# Editing a minibinder against a Mov34/MPN/PAD-1 family protein

The target is a Mov34/MPN/PAD-1 family protein from Comamonadaceae, possibly one domain of a longer chain. Its binding site spans a short stretch of helix, an arginine-rich region of strands and several nearby loops.

Target sequence: MRYLSEWCTPERRRLVLVGEQVRETFAKYRQTFSHSAEAGGVLLGKRRGEHLEITLATEPTIFDRRTRFRFERAAQGHAEAAQLAWLESKGTVDYVGEWHTHPQRQPAPSRIDRFEWSKLTLARPNVDLVVVIVGTESLYLEIISTQGQTCLVAFDDVSFAYKA

Starting binder, 80 residues: MSDEDSFLTAEHYGSEEALLFIIDALLDKIAEEMKKYGDDPGFRAAARAELEEILRAAEKQNTPKAKELKKEAEALLAQL

The predicted pose of the binder on its target:
């Protein structure tokens, strides 16, 4: 089972790349059983102009609250991981967003997700953030900001081969 | 999981209004998923635990909306 790595805005002006280690973390926490708890964490990565590379997803800690229906992240553990990545990269890897799981094959945001995401944008009003919902078979991604949100689409590599 | 570990609080969400919005959304989510998974023992156990946590959180509030949501949670719990 592999999650797609390359995502973009519908007009293809902004790329969001999801690193292999991030996708492995997402696969580790899929809600595969009827009682599986939600998982989540923060996303760390590199901003490259308008483009974004997600390089690390933090994992749930014992301080987080996880139930079948929600994931509530405590700062402990996640903030430390983000700070360490920033220091080790000399400021090139930083907080870029958040992730959590849904038990559906093809996830879509809930009104709880929308509420939580509005809090993220208010806390960081000067940057765009990426949010990821991990379904059992696919991902849902958005870029969010105080100015609005843009749902991302999978980058279609087949479209570049039509001239062969 | 004990109630002391719950993030389902007005302090965590910033207000009673925000807490009750979250509770209302959780109740809708549980109700909708019960239509599909209501006979599954694992789902039923998880839903019961969530509803019990919701009830404890709603009991700490004294507004008419909190009482309404408590009744809704009790009705769902009775189906489990």
């Amino acid at each position: 089972m592999r999650y797609l790595s390359e995502w973009c805005t519908p007009e293809r002006r902004r790329l969001v790349l999801v690193g292999e280690q991030v996708r492995e973390t997402f696969a580790k926490y899929r809600q595969t059983f009827s009682h599986s708890a939600e998982a989540g964490g923060v996303l760390l990565g590199k901003r490259r102009g308008e483009h974004l590379e997600i390089t690390l997803a933090t994992e749930p800690t014992i301080f987080d609250r996880r139930t079948r229906f929600r994931f509530e992240r405590a700062a402990q553990g996640h903030a430390e991981a983000a700070q360490l990545a920033w220091l080790e990269s000399k400021g090139t890897v930083d907080y870029v967003g958040e992730w959590h799981t849904h038990p559906q094959r093809q996830p879509a945001p809930s009104r709880i997700d929308r509420f939580e995401w509005s809090k993220l944008t208010l806390a960081r009003p000067n940057v765009d953030l990426v949010v990821v919902i991990v379904g059992t078979e696919s991902l849902y991604l958005e870029i969010i900001s105080t100015q609005g949100q843009t749902c991302l689409v999978a980058f279609d590599d087949v479209s570049f081969a039509y001239k062969a | 999981m004990s109630d002391e570990d719950s993030f389902l609080t007005a302090e965590h969400y910033g207000s009673e209004e925000a807490l009750l919005f979250i509770i209302d959304a959780l109740l809708d989510k549980i109700a909708e998923e019960m239509k599909k998974y209501g006979d599954d023992p694992g789902f039923r156990a998880a839903a019961r635990a969530e509803l019990e946590e919701i009830l404890r959180a709603a009991e700490k509030q004294n507004t008419p909306k909190a009482k309404e949501l408590k009744k809704e949670a009790e009705a769902l719990l009775a189906q489990l």

All structures and outcomes here are computed, and none has been measured in the lab.

At the start, the binder's first helix lies along the target's helical residues R111, I112 and F115 and continues to the loop holding R68 and F69. Its second helix meets that loop and the neighboring strand residues R65, T67 and R70. Each candidate is made from the current lead, the best design so far, and compared with it.

## G42K and E74L

If G42K and E74L are tested together, the candidate is predicted to come out ahead of the starting design. G42, in the binder's second helix, only grazes the target's S34 and H35, whereas K42 rests against H35. Binder position 74 makes no lasting contact as either residue. Elsewhere, the binder's Y37 and F43 settle against target S34 and its E33 against target F69, while its A46 leaves target R68.

Lysine offers more surface than glycine and suits a helix better, but the credit cannot be divided between the edits. Both carry forward.

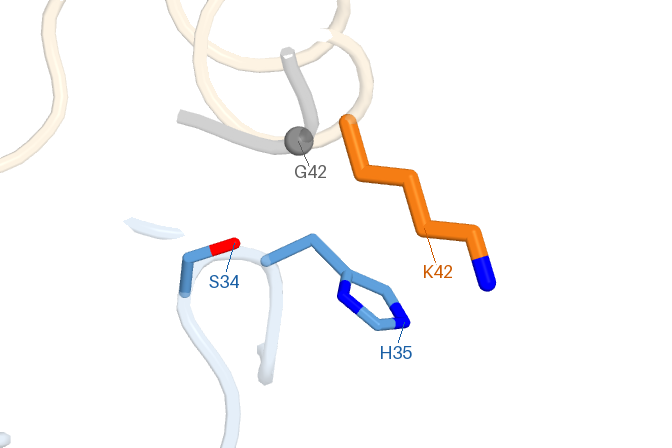
G42K beside target S34 and H35, with the old side chain in gray, the new one in orange and target residues in blue. In every panel, a dashed line is a polar contact in that particular model; the text counts only contacts that most of the models share.

## E33D

With E33D installed, the binder is expected to be far inferior to the current lead. E33, in the first helix, forms a salt bridge with target R68 and leans on target F69. D33 holds neither, and the binder adopts a different pose. Aspartate keeps the charge but is one carbon shorter, so reach probably matters here.

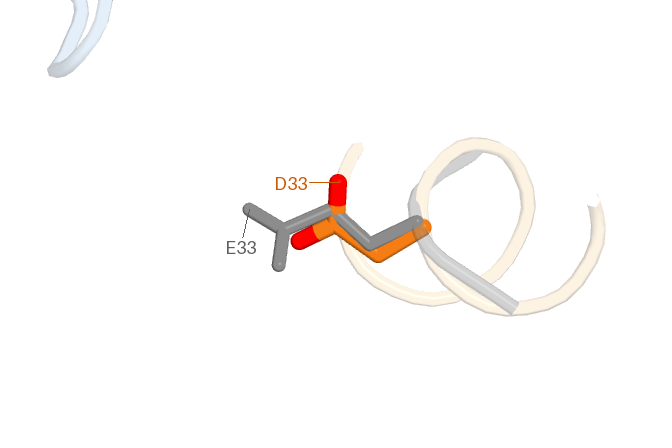
E33D, with the old binder laid onto the new pose and no target residue close enough to draw.

## I54L

I54L earns a flag for a predicted affinity gain. Neither residue at this second-helix position stays in touch with the target, yet binder D5 gains salt bridges to target R65 and R70. Leucine favors helices more than isoleucine and might adjust the binder's own packing, but the local contacts do not explain the gain. I54L joins the current lead.

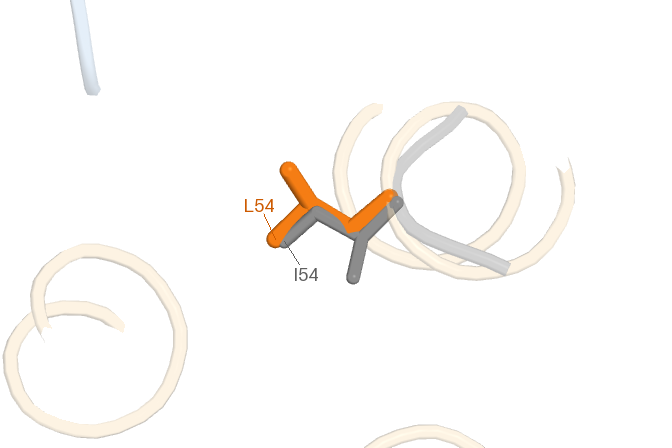
I54L, with no target residue close enough to draw.

## A47K

Carrying A47K, the modelled complex appears far less stable than the current lead. A47, in the second helix, sits against target F69, and with lysine there the binder finds no reliable placement. A long, positive side chain probably fits poorly in a space that suits a methyl group, especially near the target's arginines.

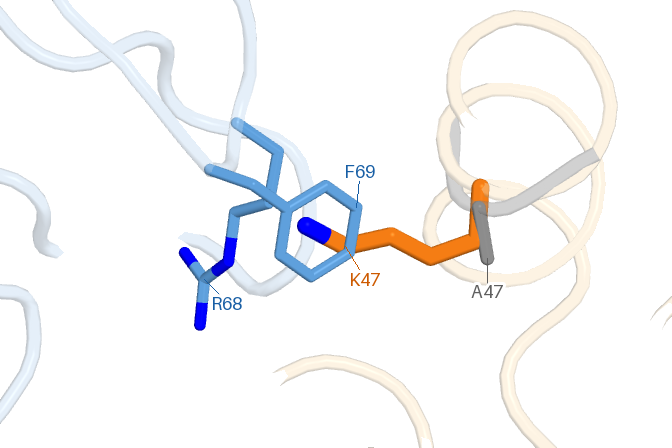
A47K laid onto the earlier pose, beside target R68 and F69.

## F7N and E33A

The candidate with F7N and E33A is predicted to bind less favorably than the current lead. The binder's loop residue F7 spreads across target R65, E72, R73 and A74, while N7 retains only E72. A33 gives up the salt bridge to target R68 and just brushes R68 and F69. The binder's D5 salt bridges and its Y13 hydrogen bond to target E72 also disappear. Either edit could account for the loss.

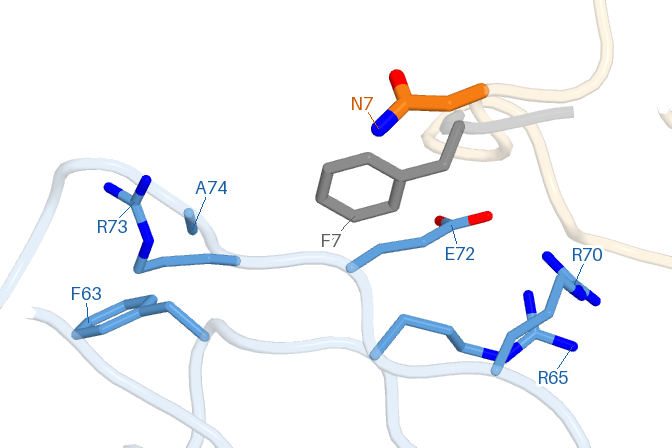
F7N among target F63, R65, R70, E72, R73 and A74.

## E33L

The computed outcome of E33L is a strongly destabilized complex. Leucine still lies against target F69 but cannot pair with R68. Binder D5 loses its salt bridges, and binder D40 no longer nestles against target S34. Hydrophobic contact alone seems a poor substitute for glutamate.

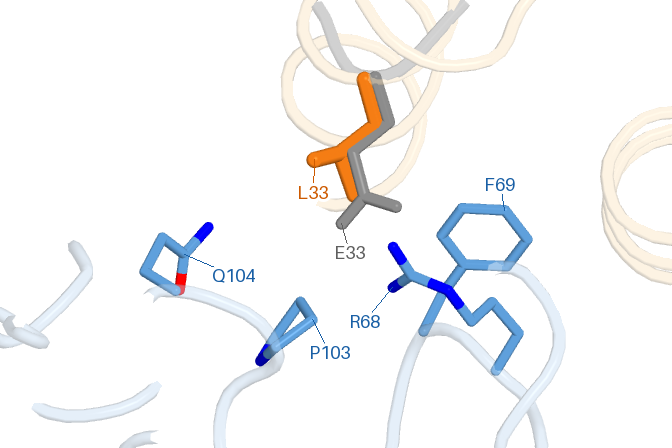
E33L near target R68, F69, P103 and Q104.

## F43V

If F43V is tested, it is predicted to fall behind the current lead. F43, in the second helix, spans target S34 and F69. The smaller valine touches S34 and H35 but misses F69, suggesting that the ring's reach is useful. The binder again loses its D5 salt bridges and the packing of D40 against target S34.

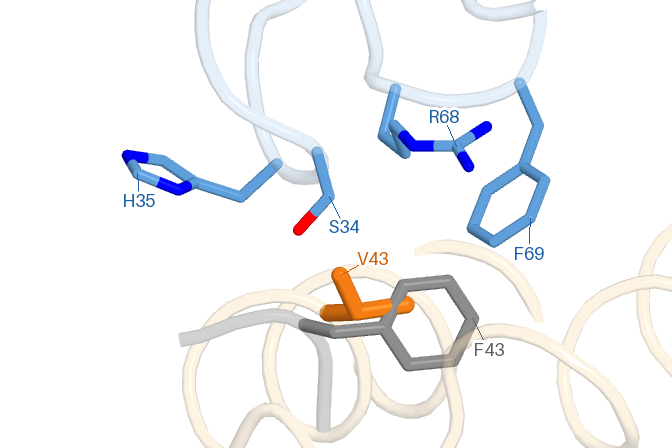
F43V with target S34, H35, R68 and F69.

## L26N

With L26N installed, the model predicts a much poorer binder. From the first helix, L26 touches target F69, R70 and I112, linking the target's loop to its helix. N26 keeps only R70, and the binder's D5 salt bridges go too. A polar amide is probably ill suited to lying between these hydrophobic side chains.

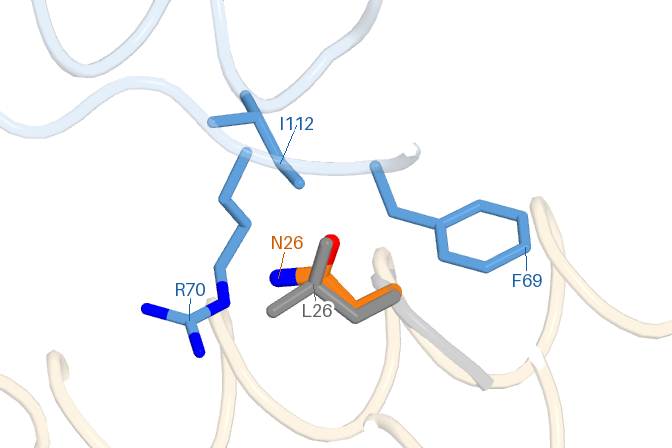
L26N with target F69, R70 and I112.

## F43E

The flag on F43E is a large predicted affinity loss. The ring's contacts with target S34 and F69 vanish, glutamate makes no lasting replacement, and the binder docks differently. Since valine costs less, this position appears to want hydrophobic character as well as size.

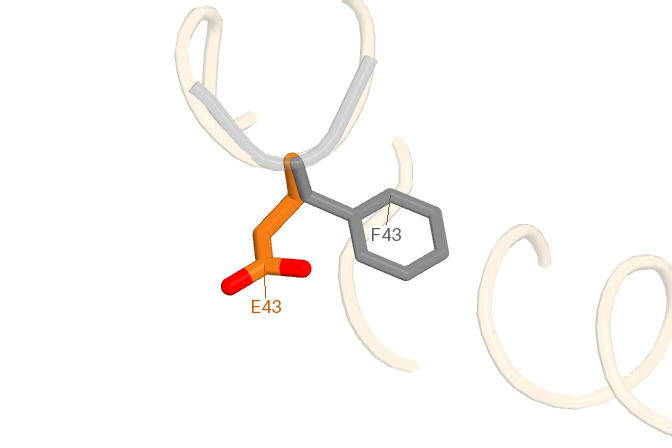
F43E, with the old binder laid onto the new pose and no target residue close enough to draw.

## K29H

Carrying K29H, the complex appears less stable in the model than the current lead. K29, in the first helix, forms a salt bridge with target E38, hydrogen bonds to the backbone of target F69 and lies against that residue. Histidine merely skims target R68, F69 and Q104, and binder D40 loses its packing against target S34. Shorter and mostly neutral, histidine likely lacks the reach and charge for the job.

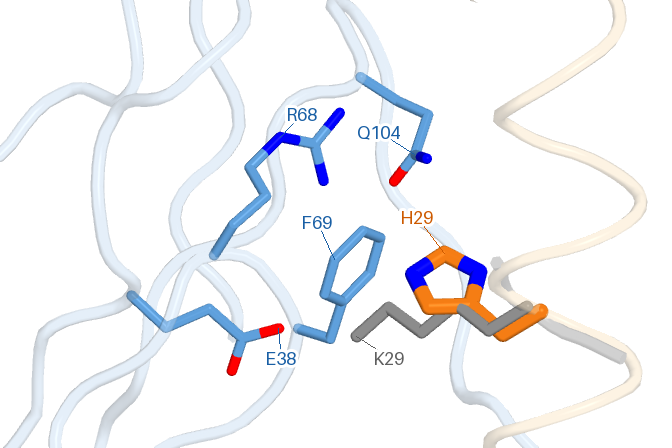
K29H near target E38, R68, F69 and Q104.

## E33Q

In simulations of the complex, the E33Q variant is predicted to bind less favorably than the current lead. Glutamine stays against target F69 and hydrogen bonds to R68 in place of the salt bridge, while the binder's D5 bridges are lost. The penalty is milder than for aspartate or leucine, suggesting that length and polarity recover part of glutamate's contribution and charge adds the rest.

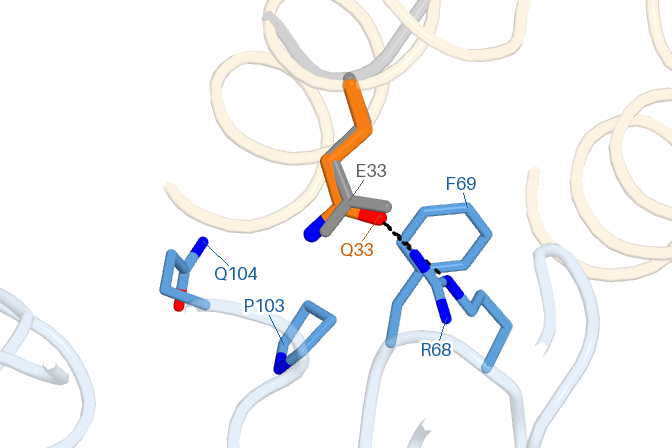
E33Q near target R68, F69, P103 and Q104.

## E53V

E53V is predicted to destabilize the complex. E53, in the second helix, forms salt bridges with target R65 and R70, whereas valine scarcely reaches R70. Binder D40 also loses its packing against target S34. The likely cost is the removal of a negative partner from a positive patch.

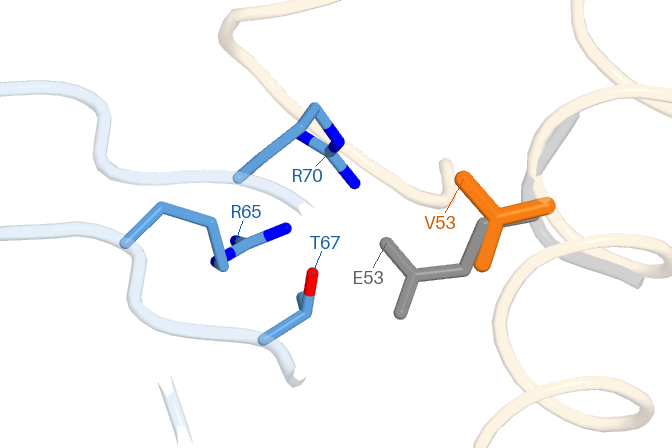
E53V facing target R65, T67 and R70.

## A25F and E50Q

If A25F and E50Q are tested together, the candidate is expected to finish far behind the current lead. In the lead, first-helix A25 fits against target R111 and I112. Second-helix E50 hydrogen bonds to target T67, forms a salt bridge with R70 and lies along T67, F69 and R70. The candidate has no dependable docked position. Crowding at 25 and lost charge at 50 are both plausible causes, and this pairing cannot separate them.

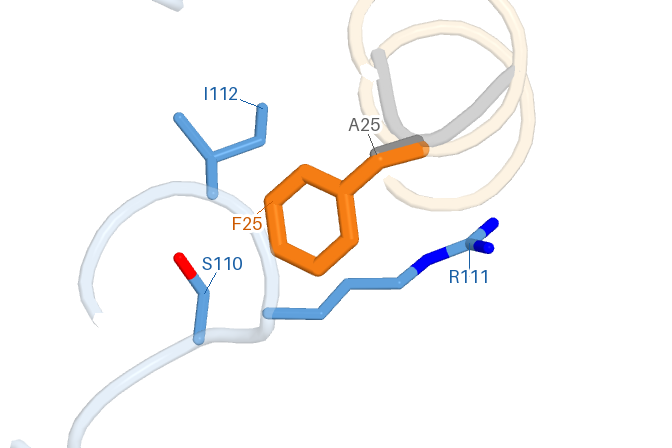
A25F laid onto the earlier pose, beside target S110, R111 and I112.

## E33K and Y37R

With E33K and Y37R installed, the binder is predicted to be far inferior. The pose changes: K33 pairs with target E20 instead of R68, and first-helix R37 makes no lasting contact where tyrosine met target S34. Repulsion between K33 and target R68 would fit the other results at position 33, though Y37R may contribute.

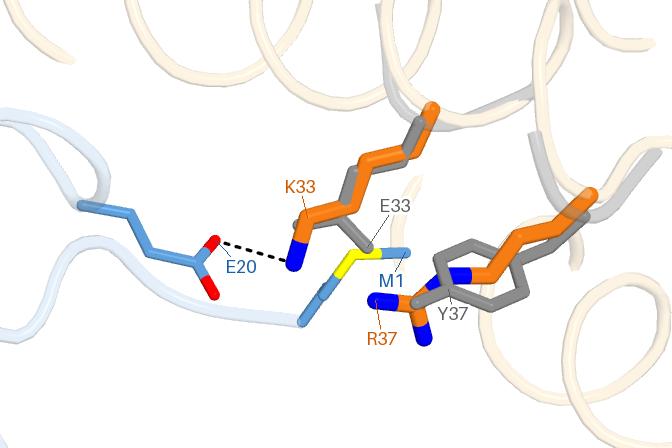
E33K and Y37R near target M1 and E20, with the old binder laid onto the new pose.

## E50D

E50D draws a flag for a large predicted affinity loss. With aspartate replacing the glutamate that engages target T67, F69 and R70, the model cannot place the binder reliably. The charge is unchanged, so glutamate's extra length probably lets it reach T67 and R70 together.

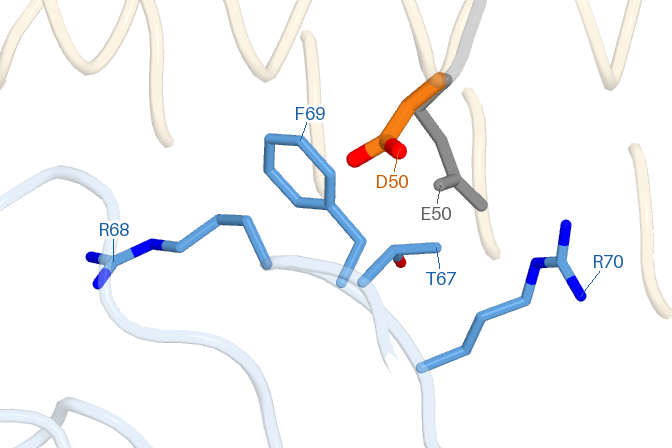
E50D laid onto the earlier pose, beside target T67, R68, F69 and R70.

## D40Y and E50Y

Carrying D40Y and E50Y, the computed complex appears far less stable than the current lead. The edits replace the binder's loop residue D40, which hydrogen bonds to target S34, and the glutamate serving target T67 and R70. No convincing binding arrangement emerges. Bulky, neutral rings may suit neither spot, but the blame cannot be assigned to one edit.

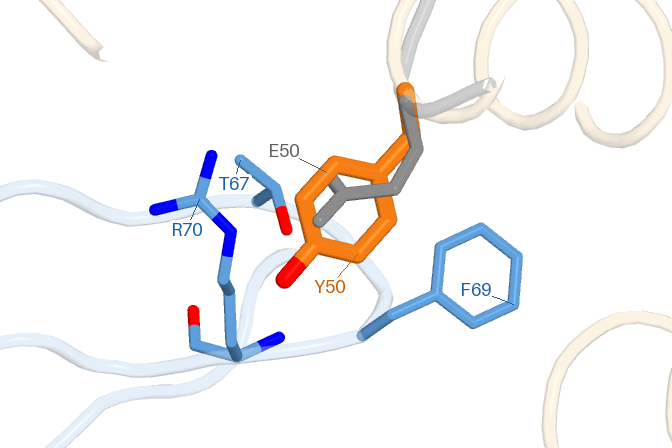
E50Y laid onto the earlier pose, beside target T67, F69 and R70.

## A18D

In simulations, the A18D variant is predicted to bind more favorably than the current lead. A18, in the first helix, rests against target F115. Aspartate preserves that contact and adds a salt bridge to target K119, which also gains a backbone hydrogen bond with binder Y13. The acid seems to recruit a charged neighbor that alanine cannot engage. A18D carries forward.

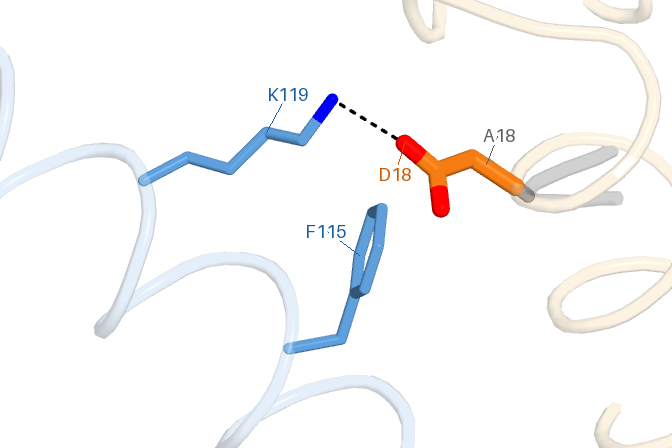
A18D with target F115 and K119.

## A25P

The predicted outcome of A25P is a much less stable complex. Proline still touches target R111 and I112, but the pose shifts and binder F7 comes away from target R65, E72 and A74. Proline lacks the backbone NH that a helix relies on, so a distorted first helix may explain this distant loss.

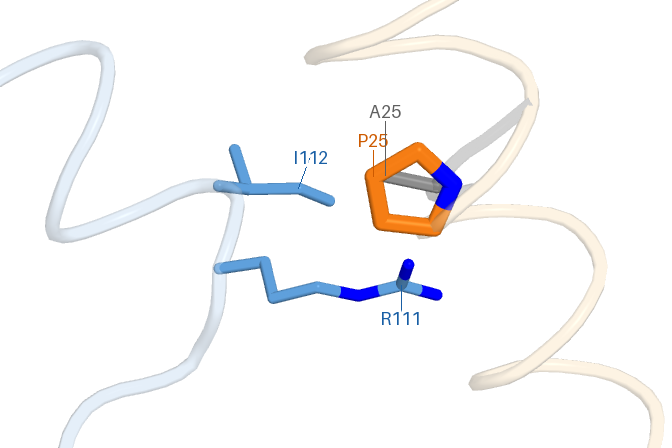
A25P with target R111 and I112.

## The final design

The best design combines G42K, E74L, I54L and A18D. It is predicted to bind far better than the starting design, and its interface is modelled with confidence.

Final sequence: MSDEDSFLTAEHYGSEEDLLFIIDALLDKIAEEMKKYGDDPKFRAAARAELEELLRAAEKQNTPKAKELKKEALALLAQL

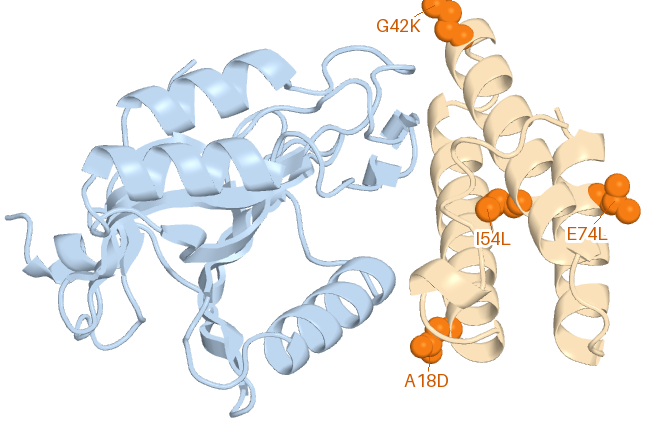
The whole final complex, with the target in pale blue, the binder in pale orange and side chains that differ from the start as orange spheres.

## What this target wants

The predictions favor a hydrophobic cradle around target F69, with leucine at binder position 26, an aromatic ring at 43 and a small residue at 47. Binder L26 also reaches the target's helix, where the binder's A25, F21 and I22 cover the surface formed by target R111, I112 and F115.

Around this center, they favor matched charges of the right length. On the binder, that means glutamate at 33 for target R68, at 50 for target T67 and R70, and at 53 for target R65 and R70. It also means lysine at 29 for target E38 and aspartate at 18 for target K119. Binder D24 and D28 pair with target R111, though neither is varied here. Leucine at binder position 54 helps, apparently indirectly, while the case for K42, L74 and F7 rests on paired edits.

The models argue against shortening the binder's glutamates at 33 and 50, removing charge at 29, 33 or 53, putting polar or charged residues at 26, 43 or 47, and placing proline at 25 in the first helix.